# Antibody variants against NifW

The target was the nitrogenase-stabilizing/protective protein NifW from *Xanthobacter*.

Target sequence (residues named without a prefix): MSIIDKLKSLHSAEEFFEVLQVEYQPEVLQVLRLHILRRMGQYLVSAEFDGMSEEEIYSAAQTMLGQAYADFIASNPMAERVFKVLKEHDPNRPAAPAAKPAFVQLGSLKTGS

Starting antibody Fv (heavy chain H: and light chain L:, each numbered sequentially): VH: QVQLVQSGAEVKKPGSSVKVSCKASGYDFGLYIMHWVRQAPGQGLEWIGVILPKVGFIAYNQKFKGRATITADKSTSTAYMELSSLRSEDTAVYYCAREKPSEDIDDRLFDVWGQGTLVTVSS VL: QIQLTQSPSSLSASVGDRVTITCSASSSVSAMYWYQQKPGKAPKAWIYKTSTLFSGVPSRFSGSGSGTDYTLTISSLQPEDFATYYCQQLTVPPWTFGGGTKVEIK

A model of the two together, with the target as the first chain:
């Protein structure tokens, strides 16, 4: 199965993050789930991948997902507040070090293919 | 007001590395996407890569993967782009550019640019 | 990657002329983005989402197009419009730019 066929078969936002290996915070994803599905769906329908290798398509999709996640946090006040609260309540993160971008590793992935 | 101020011009020898800085002010540095773009003399613009500093997301144009390293220091609101194994064709003005945040995929654009950093690679 | 071809590469026109710049994509894109760059300066955001003028851009500028073919038009060229104009696509990474169109006064 090509990476495009695999991506088009996904039905949840979590599956995109897991397949494309992009870190995320589950509580933040709850707020942006529909945004991710809409943006990735538009990308997969409107983009033409002619002349791209499977690796190039995978890298492009990672970029799109990561930017959609980041852009939504920056542009949605509710998502931004959730993100800030999670960073402030991390008991394993003393004030000195820079905050990690995500609290959750990739979960188990089940695809409908 | 939003501002991106880059480090000064550099002259480098082939095979060496360069690290360009981009200091942001007037906005929440960690929450905005930052791009790096270069422009060879008399040429067009070429995208190098992107970082979102707060979550540590980084992506590169495949052309530069393995040579470019993009980082950020949130405590100083500064992004960095390092290019290694320099060649004469890497001579260019290097820009940082902020992406305008938007929930709509089409409302994006690089809305604020740094002044540019000339990197000259010569023997 | 999606290649963007701008035409013409340069043009000379008189103040008051209507100027049209084209940008052709090697594959369909969802929208086109335009930047103005003057010599020695960084690019400035100009038009986004194909036809929306960025803040401060004069109304004599307009953008249009769909699919693979996009245009930037200046209805009545002014002296301050001397610049190179670049198109950009944000549909498929890597984010690519056109080669630029240099607008000069005759």
């Amino acid at each position: 199965m090509s990476i495009i066929d695999k991506l088009k078969s996904l039905h949840s936002a979590e599956e995109f993050f897991e397949v494309l290996q992009v870190e995320y915070q589950p509580e933040v994803l709850q707020v942006l789930r529909l945004h991710i599905l809409r943006r990735m769906g538009q990308y997969l329908v409107s983009a033409e991948f002619d002349g791209m290798s499977e690796e190039e398509i995978y890298s492009a999709a990672q970029t799109m997902l990561g930017q959609a996640y980041a852009d939504f946090i920056a542009s949605n006040p509710m998502a931004e507040r959730v993100f800030k609260v999670l960073k402030e309540h991390d008991p394993n993160r003393p004030a000195a070090p820079a905050a990690k971008p995500a609290f959750v590793q990739l979960g188990s992935l089940k695809t409908g293919s | 007001q939003v501002q991106l101020v880059q480090s000064g011009a550099e002259v480098k020898k082939p095979g060496s590395s360069v690290k360009v800085s981009c200091k942001a002010s007037g906005y929440d540095f960690g929450l905005y996407i930052m791009h790096w773009v270069r422009q060879a003399p008399g040429q067009g613009l070429e995208w190098i890569g992107v970082i979102l500093p707060k979550v540590g997301f980084i992506a590169y144009n495949q052309k530069f993967k393995g040579r470019a390293t993009i980082t950020a220091d949130k405590s100083t609101s500064t992004a960095y782009m390092e290019l290694s194994s320099l060649r004469s064709e890497d001579t260019a003005v290097y820009y940082c550019a902020r992406e305008k945040p938007s929930e709509d995929i089409d409302d994006r654009l690089f809305d604020v640019w740094g002044q540019g950093t000339l990197v000259t690679v010569s023997s | 990657q999606i290649q963007l071809t701008q035409s013409p590469s340069s043009l000379s026109a008189s103040v008051g002329d209507r100027v049209t710049i084209t940008c052709s994509a090697s594959s369909s894109v969802s929208a086109m983005y335009w930047y103005q760059q003057k010599p020695g300066k960084a690019p400035k955001a100009w038009i986004y989402k194909t036809s929306t003028l960025f803040s401060g851009v004069p109304s004599r500028f307009s953008g249009s197009g769909s699919g693979t073919d996009y245009t930037l038009t200046i209805s009545s060229l002014q002296p301050e419009d001397f610049a190179t104009y670049y198109c950009q696509q944000l549909t498929v990474p890597p984010w690519t730019f056109g080669g630029g169109t240099k607008v000069e006064i005759k």

Every structure and outcome here came from computational prediction, and binding was never measured.

## H:Val55Trp

The first design, H:Val55Trp, ranked far worse than the start. In CDR-H2, the valine had rested against the target's Tyr69 and Phe83, but with tryptophan the antibody could not be placed reliably. The large indole probably did not fit beside those rings. The start remained the parent sequence, the base for the next design.

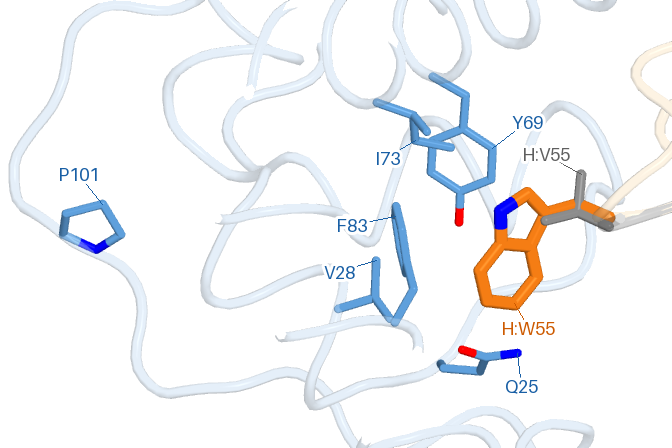
H:Val55Trp near target Tyr69, Ile73 and Phe83, with the old side chain gray, the new one orange and target residues blue. Here and below, any dashes link polar atoms that lie close in one sampled model; the description keeps to bonds found in a majority of the models.

## H:Glu99Arg

Reversing a charge in CDR-H3 with H:Glu99Arg gave a design expected to be a stronger binder. The glutamate had hydrogen-bonded to Gln67 but lay close to Asp71, another negative charge. Arginine formed a salt bridge with Asp71, presumably turning repulsion into attraction. The pose shifted, and H:Lys54 gained a salt bridge to Glu80 while H:Leu31 and H:Ile33 lost packing. This became the parent sequence.

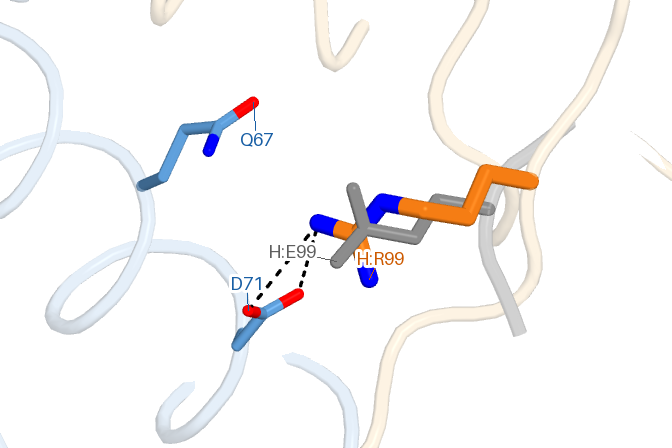
H:Glu99Arg with target Gln67 and Asp71.

## H:Pro53Ala

H:Pro53Ala left the ranking about the same. This CDR-H2 proline had only grazed Leu109, and alanine made no lasting contact, so little seemed to depend on it. Elsewhere, L:Trp95 gained packing against Gln67 and L:Val92 lost Ala47. The proline was kept.

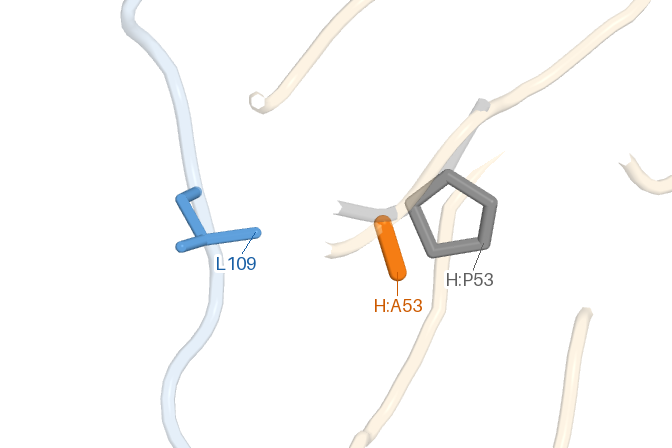
H:Pro53Ala beside target Leu109.

## H:Gly56Ser/L:Pro93Leu

The pair H:Gly56Ser/L:Pro93Leu ranked far worse. The CDR-H2 glycine had merely brushed the target around Gln105 to Leu109, whereas the CDR-L3 proline had nestled against Ala60, Thr63 and Met64 on a helix. No dependable pose emerged with both replaced. Disturbed helix packing was a plausible cause, but the design could not separate the replacements, and both were dropped.

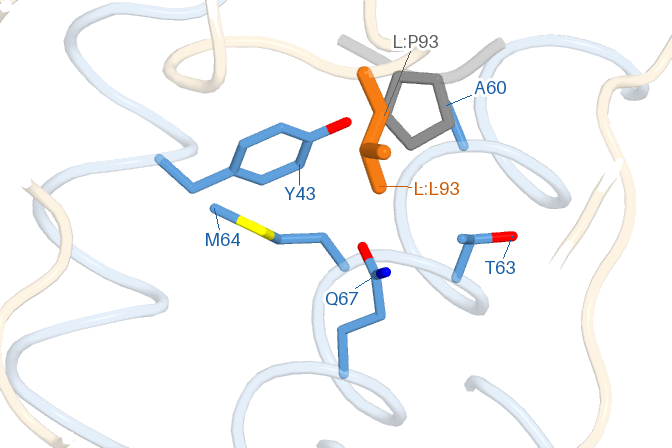
L:Pro93Leu among target Tyr43, Ala60, Thr63, Met64 and Gln67.

## L:Pro93Met

With L:Pro93Met alone, the antibody was expected to be a much weaker binder. The proline's fit against Ala60, Thr63 and Met64 again gave way to an uncertain placement. Methionine and leucine are both hydrophobic, so the site appeared to need something more specific, perhaps proline's compact ring or its restraint on the loop. The parent sequence stood.

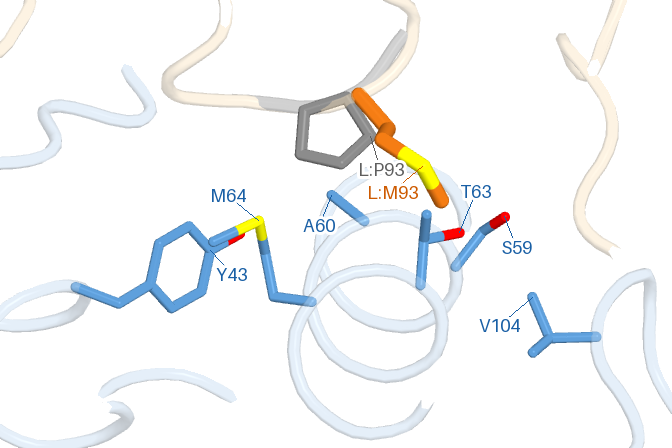
L:Pro93Met, laid onto the earlier design's pose, near target Ala60, Thr63 and Met64.

## H:Leu52Phe

H:Leu52Phe, in CDR-H2, ranked far better. Leucine had touched Ala70, and phenylalanine covered both Ala70 and Ala74, a helical turn apart. Such small side chains likely left a shallow hydrophobic surface suited to a flat ring. Asp71 also gained a backbone hydrogen bond from H:Ser102 and a salt bridge from H:Arg108, although the light chain lost some packing at Glu48 and Met64. The replacement was carried forward.

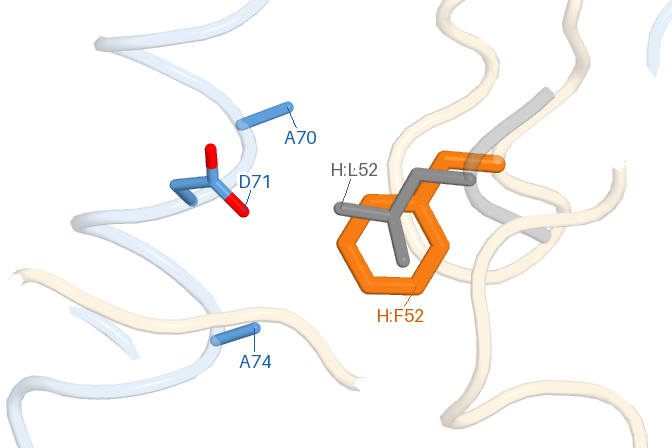
H:Leu52Phe with target Ala70, Asp71 and Ala74.

## H:Arg99Tyr

A much weaker binder was expected from H:Arg99Tyr. Tyrosine still reached Asp71, but with a hydrogen bond in place of the salt bridge, and the links from H:Ser102 and H:Arg108 to that aspartate disappeared. Arginine had now outranked both an acidic and a neutral residue here, suggesting that positive charge mattered, and it was retained.

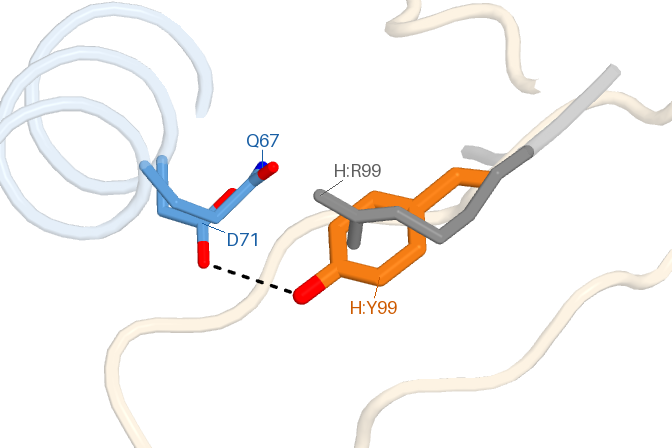
H:Arg99Tyr facing target Gln67 and Asp71.

## H:Phe57Tyr/L:Ser28Ala

Together, H:Phe57Tyr/L:Ser28Ala ranked far worse than the parent sequence. In CDR-H2, the phenylalanine had lain along Thr63, Gly66 and Gln67; tyrosine stayed against the latter two and hydrogen-bonded to the Thr63 backbone. In CDR-L1, the serine's backbone hydrogen bond to Glu48 dwindled to a faint contact with alanine. The pose moved, and H:Ile105 lost Gln42 and Tyr43. Either replacement could have contributed, and neither was kept.

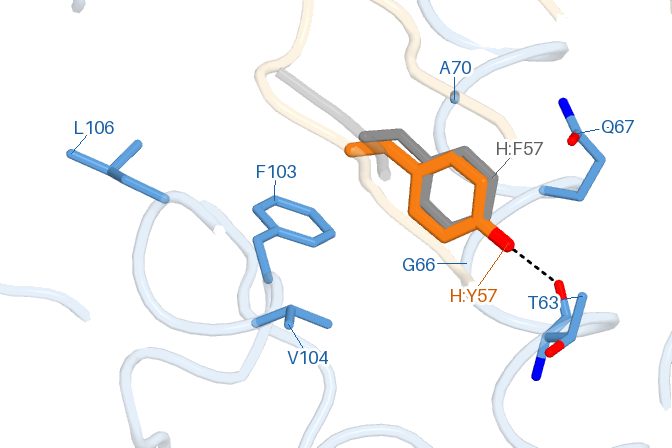
H:Phe57Tyr from the paired design, with target Thr63, Gly66, Gln67 and Ala70.

## H:Leu31Phe

The CDR-H1 replacement H:Leu31Phe ranked about level with the parent sequence. Neither leucine nor phenylalanine held a steady contact with the target, so the ring apparently had nothing to engage. H:Ile105 lost its contact with Gln42 at no evident cost. The replacement was not adopted.

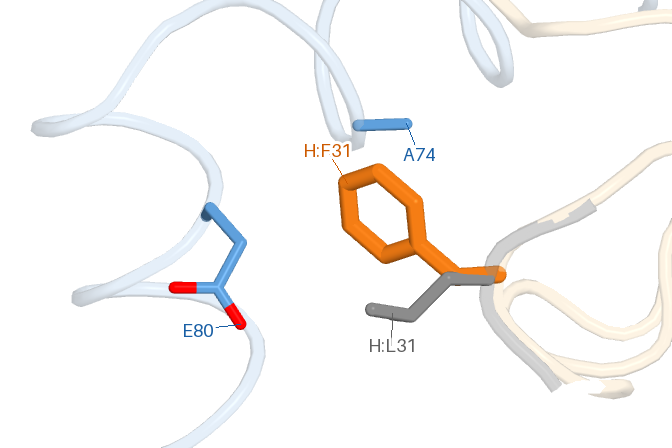
H:Leu31Phe with target Ala74 and Glu80.

## H:Phe57Tyr

On its own, H:Phe57Tyr was expected to give a weaker binder. Tyrosine added hydrogen bonds to the backbone of Thr63 and Gln67, and its packing slid from Thr63 toward Ala70. However, the pose shifted and the H:Arg108 salt bridge to Asp71 broke. Accommodating the hydroxyl may have cost more than its bonds returned. The earlier pair's larger drop suggested that L:Ser28Ala had added harm there. Phenylalanine stayed.

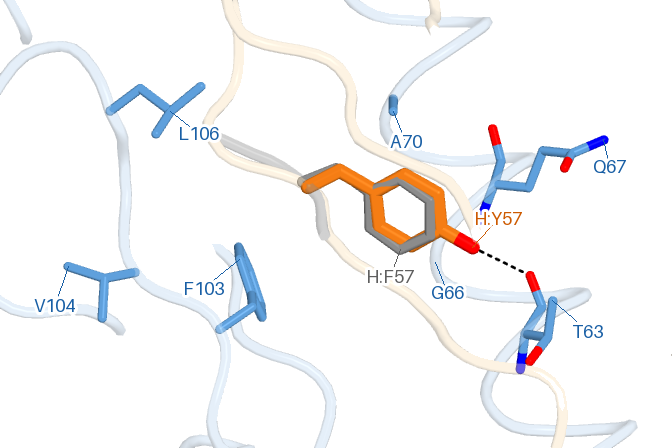
H:Phe57Tyr alone, with target Thr63, Gly66, Gln67 and Ala70.

## H:Val50His

H:Val50His ranked far worse and was discarded. This CDR-H2 valine had made only glancing contact with Gln67, yet histidine left the complex without a reliable pose. So slight a contact did not explain the result. A larger, polar ring may have disturbed the antibody's own packing beneath the binding loops.

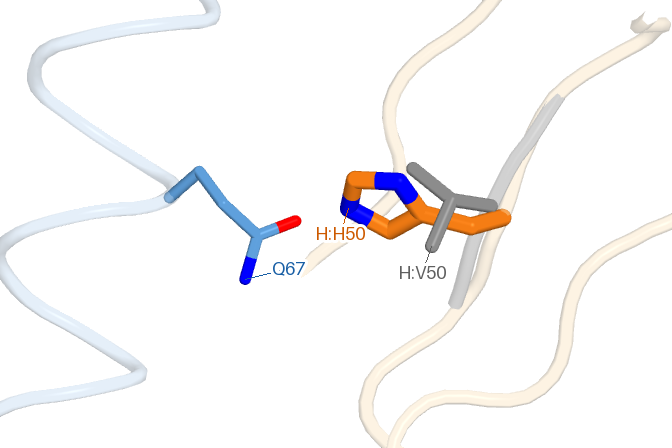
H:Val50His, laid onto the earlier design's pose, beside target Gln67.

## H:Gly56Asp/H:Ile105Leu

The design carrying H:Gly56Asp/H:Ile105Leu was expected to be a weaker binder. Aspartate formed a salt bridge with Lys87, where glycine had made no stable contact. In CDR-H3, isoleucine had leaned on Arg39, Gln42 and Tyr43, and leucine kept only Arg39 and Tyr43. Losing glycine's backbone freedom or isoleucine's shape might have outweighed the new bridge, but the effects were not separated. The parent sequence was unchanged.

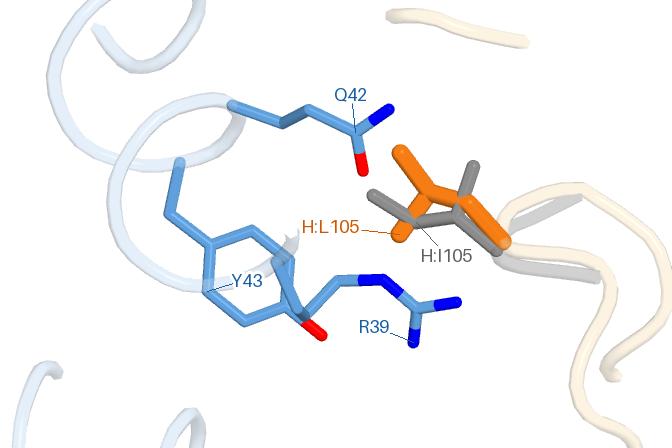
H:Ile105Leu against target Arg39, Gln42 and Tyr43.

## H:Ile51Thr/L:Ser27Met

Combining H:Ile51Thr/L:Ser27Met produced a design that ranked worse. In CDR-L1, methionine extended the serine's contact with Glu48 to Phe49 and Met52. In CDR-H2, isoleucine had made no consistent contact, and threonine just skimmed Leu109. The pose shifted, and H:Ile105 lost Gln42. These contacts did not clearly account for the decline; threonine may have supported its loop less well. Both replacements were left behind.

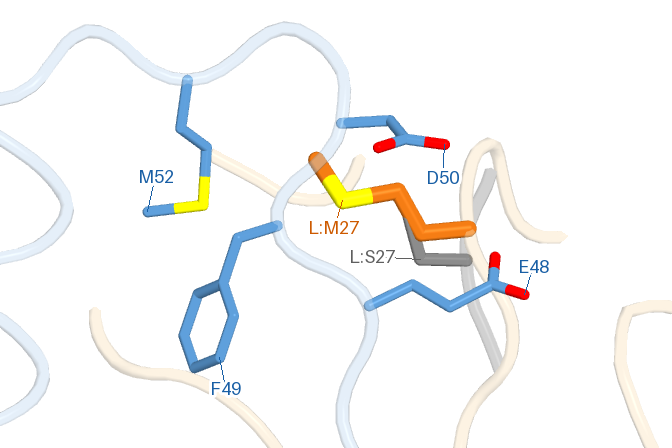
L:Ser27Met with target Glu48, Phe49, Asp50 and Met52.

## H:Pro101Asn

H:Pro101Asn was expected to make a far weaker binder. The CDR-H3 proline had sat against Asp71 and Ala74. Asparagine kept Ala74 and hydrogen-bonded to its backbone, but let go of Asp71. The antibody shifted, gaining packing at Ile73 while losing the H:Ser102 backbone bond to Asp71. Proline's rigidity had probably helped position that neighbouring residue, and the proline remained.

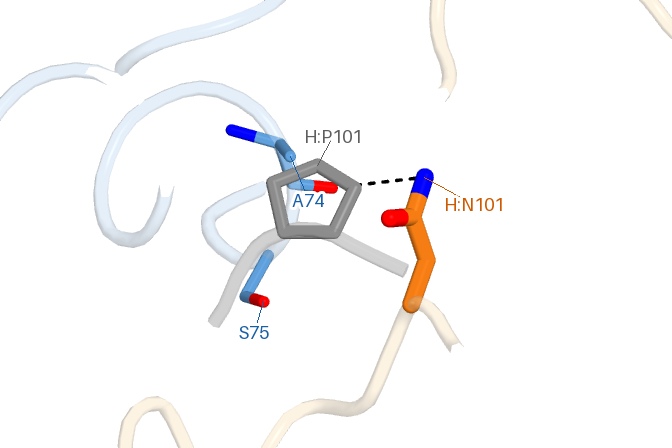
H:Pro101Asn near target Ala74 and Ser75, with the old binder laid onto the new pose.

## H:Leu31Ser/H:Ile33Phe

The CDR-H1 pair H:Leu31Ser/H:Ile33Phe ranked better. Isoleucine had scarcely reached Gln67 and Asp71, whereas phenylalanine settled against Gln67, Ala70 and Asp71. Serine brushed Ala74, where leucine had lacked any steady contact. As the pose adjusted, H:Arg99 gained a hydrogen bond to Gln67, while H:Lys54 and H:Pro101 lost some packing. The ring seemed the likelier contributor, though neither replacement was tested alone. Both were carried forward.

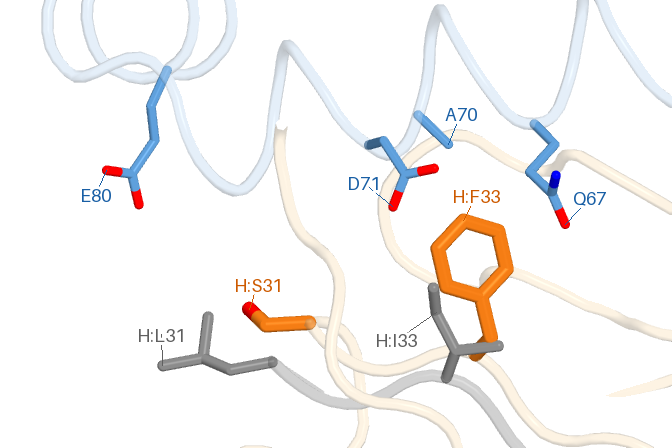
H:Leu31Ser/H:Ile33Phe with target Gln67, Ala70, Asp71 and Glu80.

## H:Leu31Ser/H:Ile33Phe/H:Leu52Phe/H:Glu99Arg

The best design overall carried these four heavy-chain replacements. It ranked far better than the start, and its interface was predicted with confidence.

Final sequence: VH: QVQLVQSGAEVKKPGSSVKVSCKASGYDFGSYFMHWVRQAPGQGLEWIGVIFPKVGFIAYNQKFKGRATITADKSTSTAYMELSSLRSEDTAVYYCARRKPSEDIDDRLFDVWGQGTLVTVSS VL: QIQLTQSPSSLSASVGDRVTITCSASSSVSAMYWYQQKPGKAPKAWIYKTSTLFSGVPSRFSGSGSGTDYTLTISSLQPEDFATYYCQQLTVPPWTFGGGTKVEIK

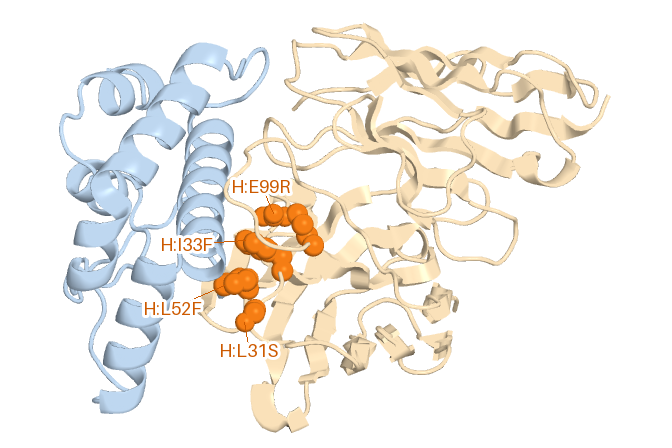
The whole final complex, with the target pale blue, the binder pale orange and side chains that differ from the start as orange spheres.

## What the predictions favored against NifW

The predictions favored a binder that covered the helical face from Ala60 to Ala74 with hydrophobic side chains and met the nearby acids with positive charge. That meant phenylalanine at H:52 over Ala70 and Ala74, phenylalanine rather than tyrosine at H:57 over Gly66, and probably another at H:33. Asp71 was best served by H:Arg99, supported by H:Arg108 and the H:Ser102 backbone, while H:Lys54 paired with Glu80.

Compact side chains were preferred at H:Val55, H:Pro101 and L:Pro93, and also at H:Val50, which hardly met the target. Farther out, H:Ile105 lay against Arg39, Gln42 and Tyr43, and L:Val92 against the loop bearing Ala47, Phe49 and Met52.

The rankings argued against an acid facing Asp71, extra bulk at H:50 or H:55, and replacing either interface proline. They also gave reason not to judge a replacement by its new contact alone, since several designs gained a hydrogen bond or salt bridge, lost contacts elsewhere and ranked worse.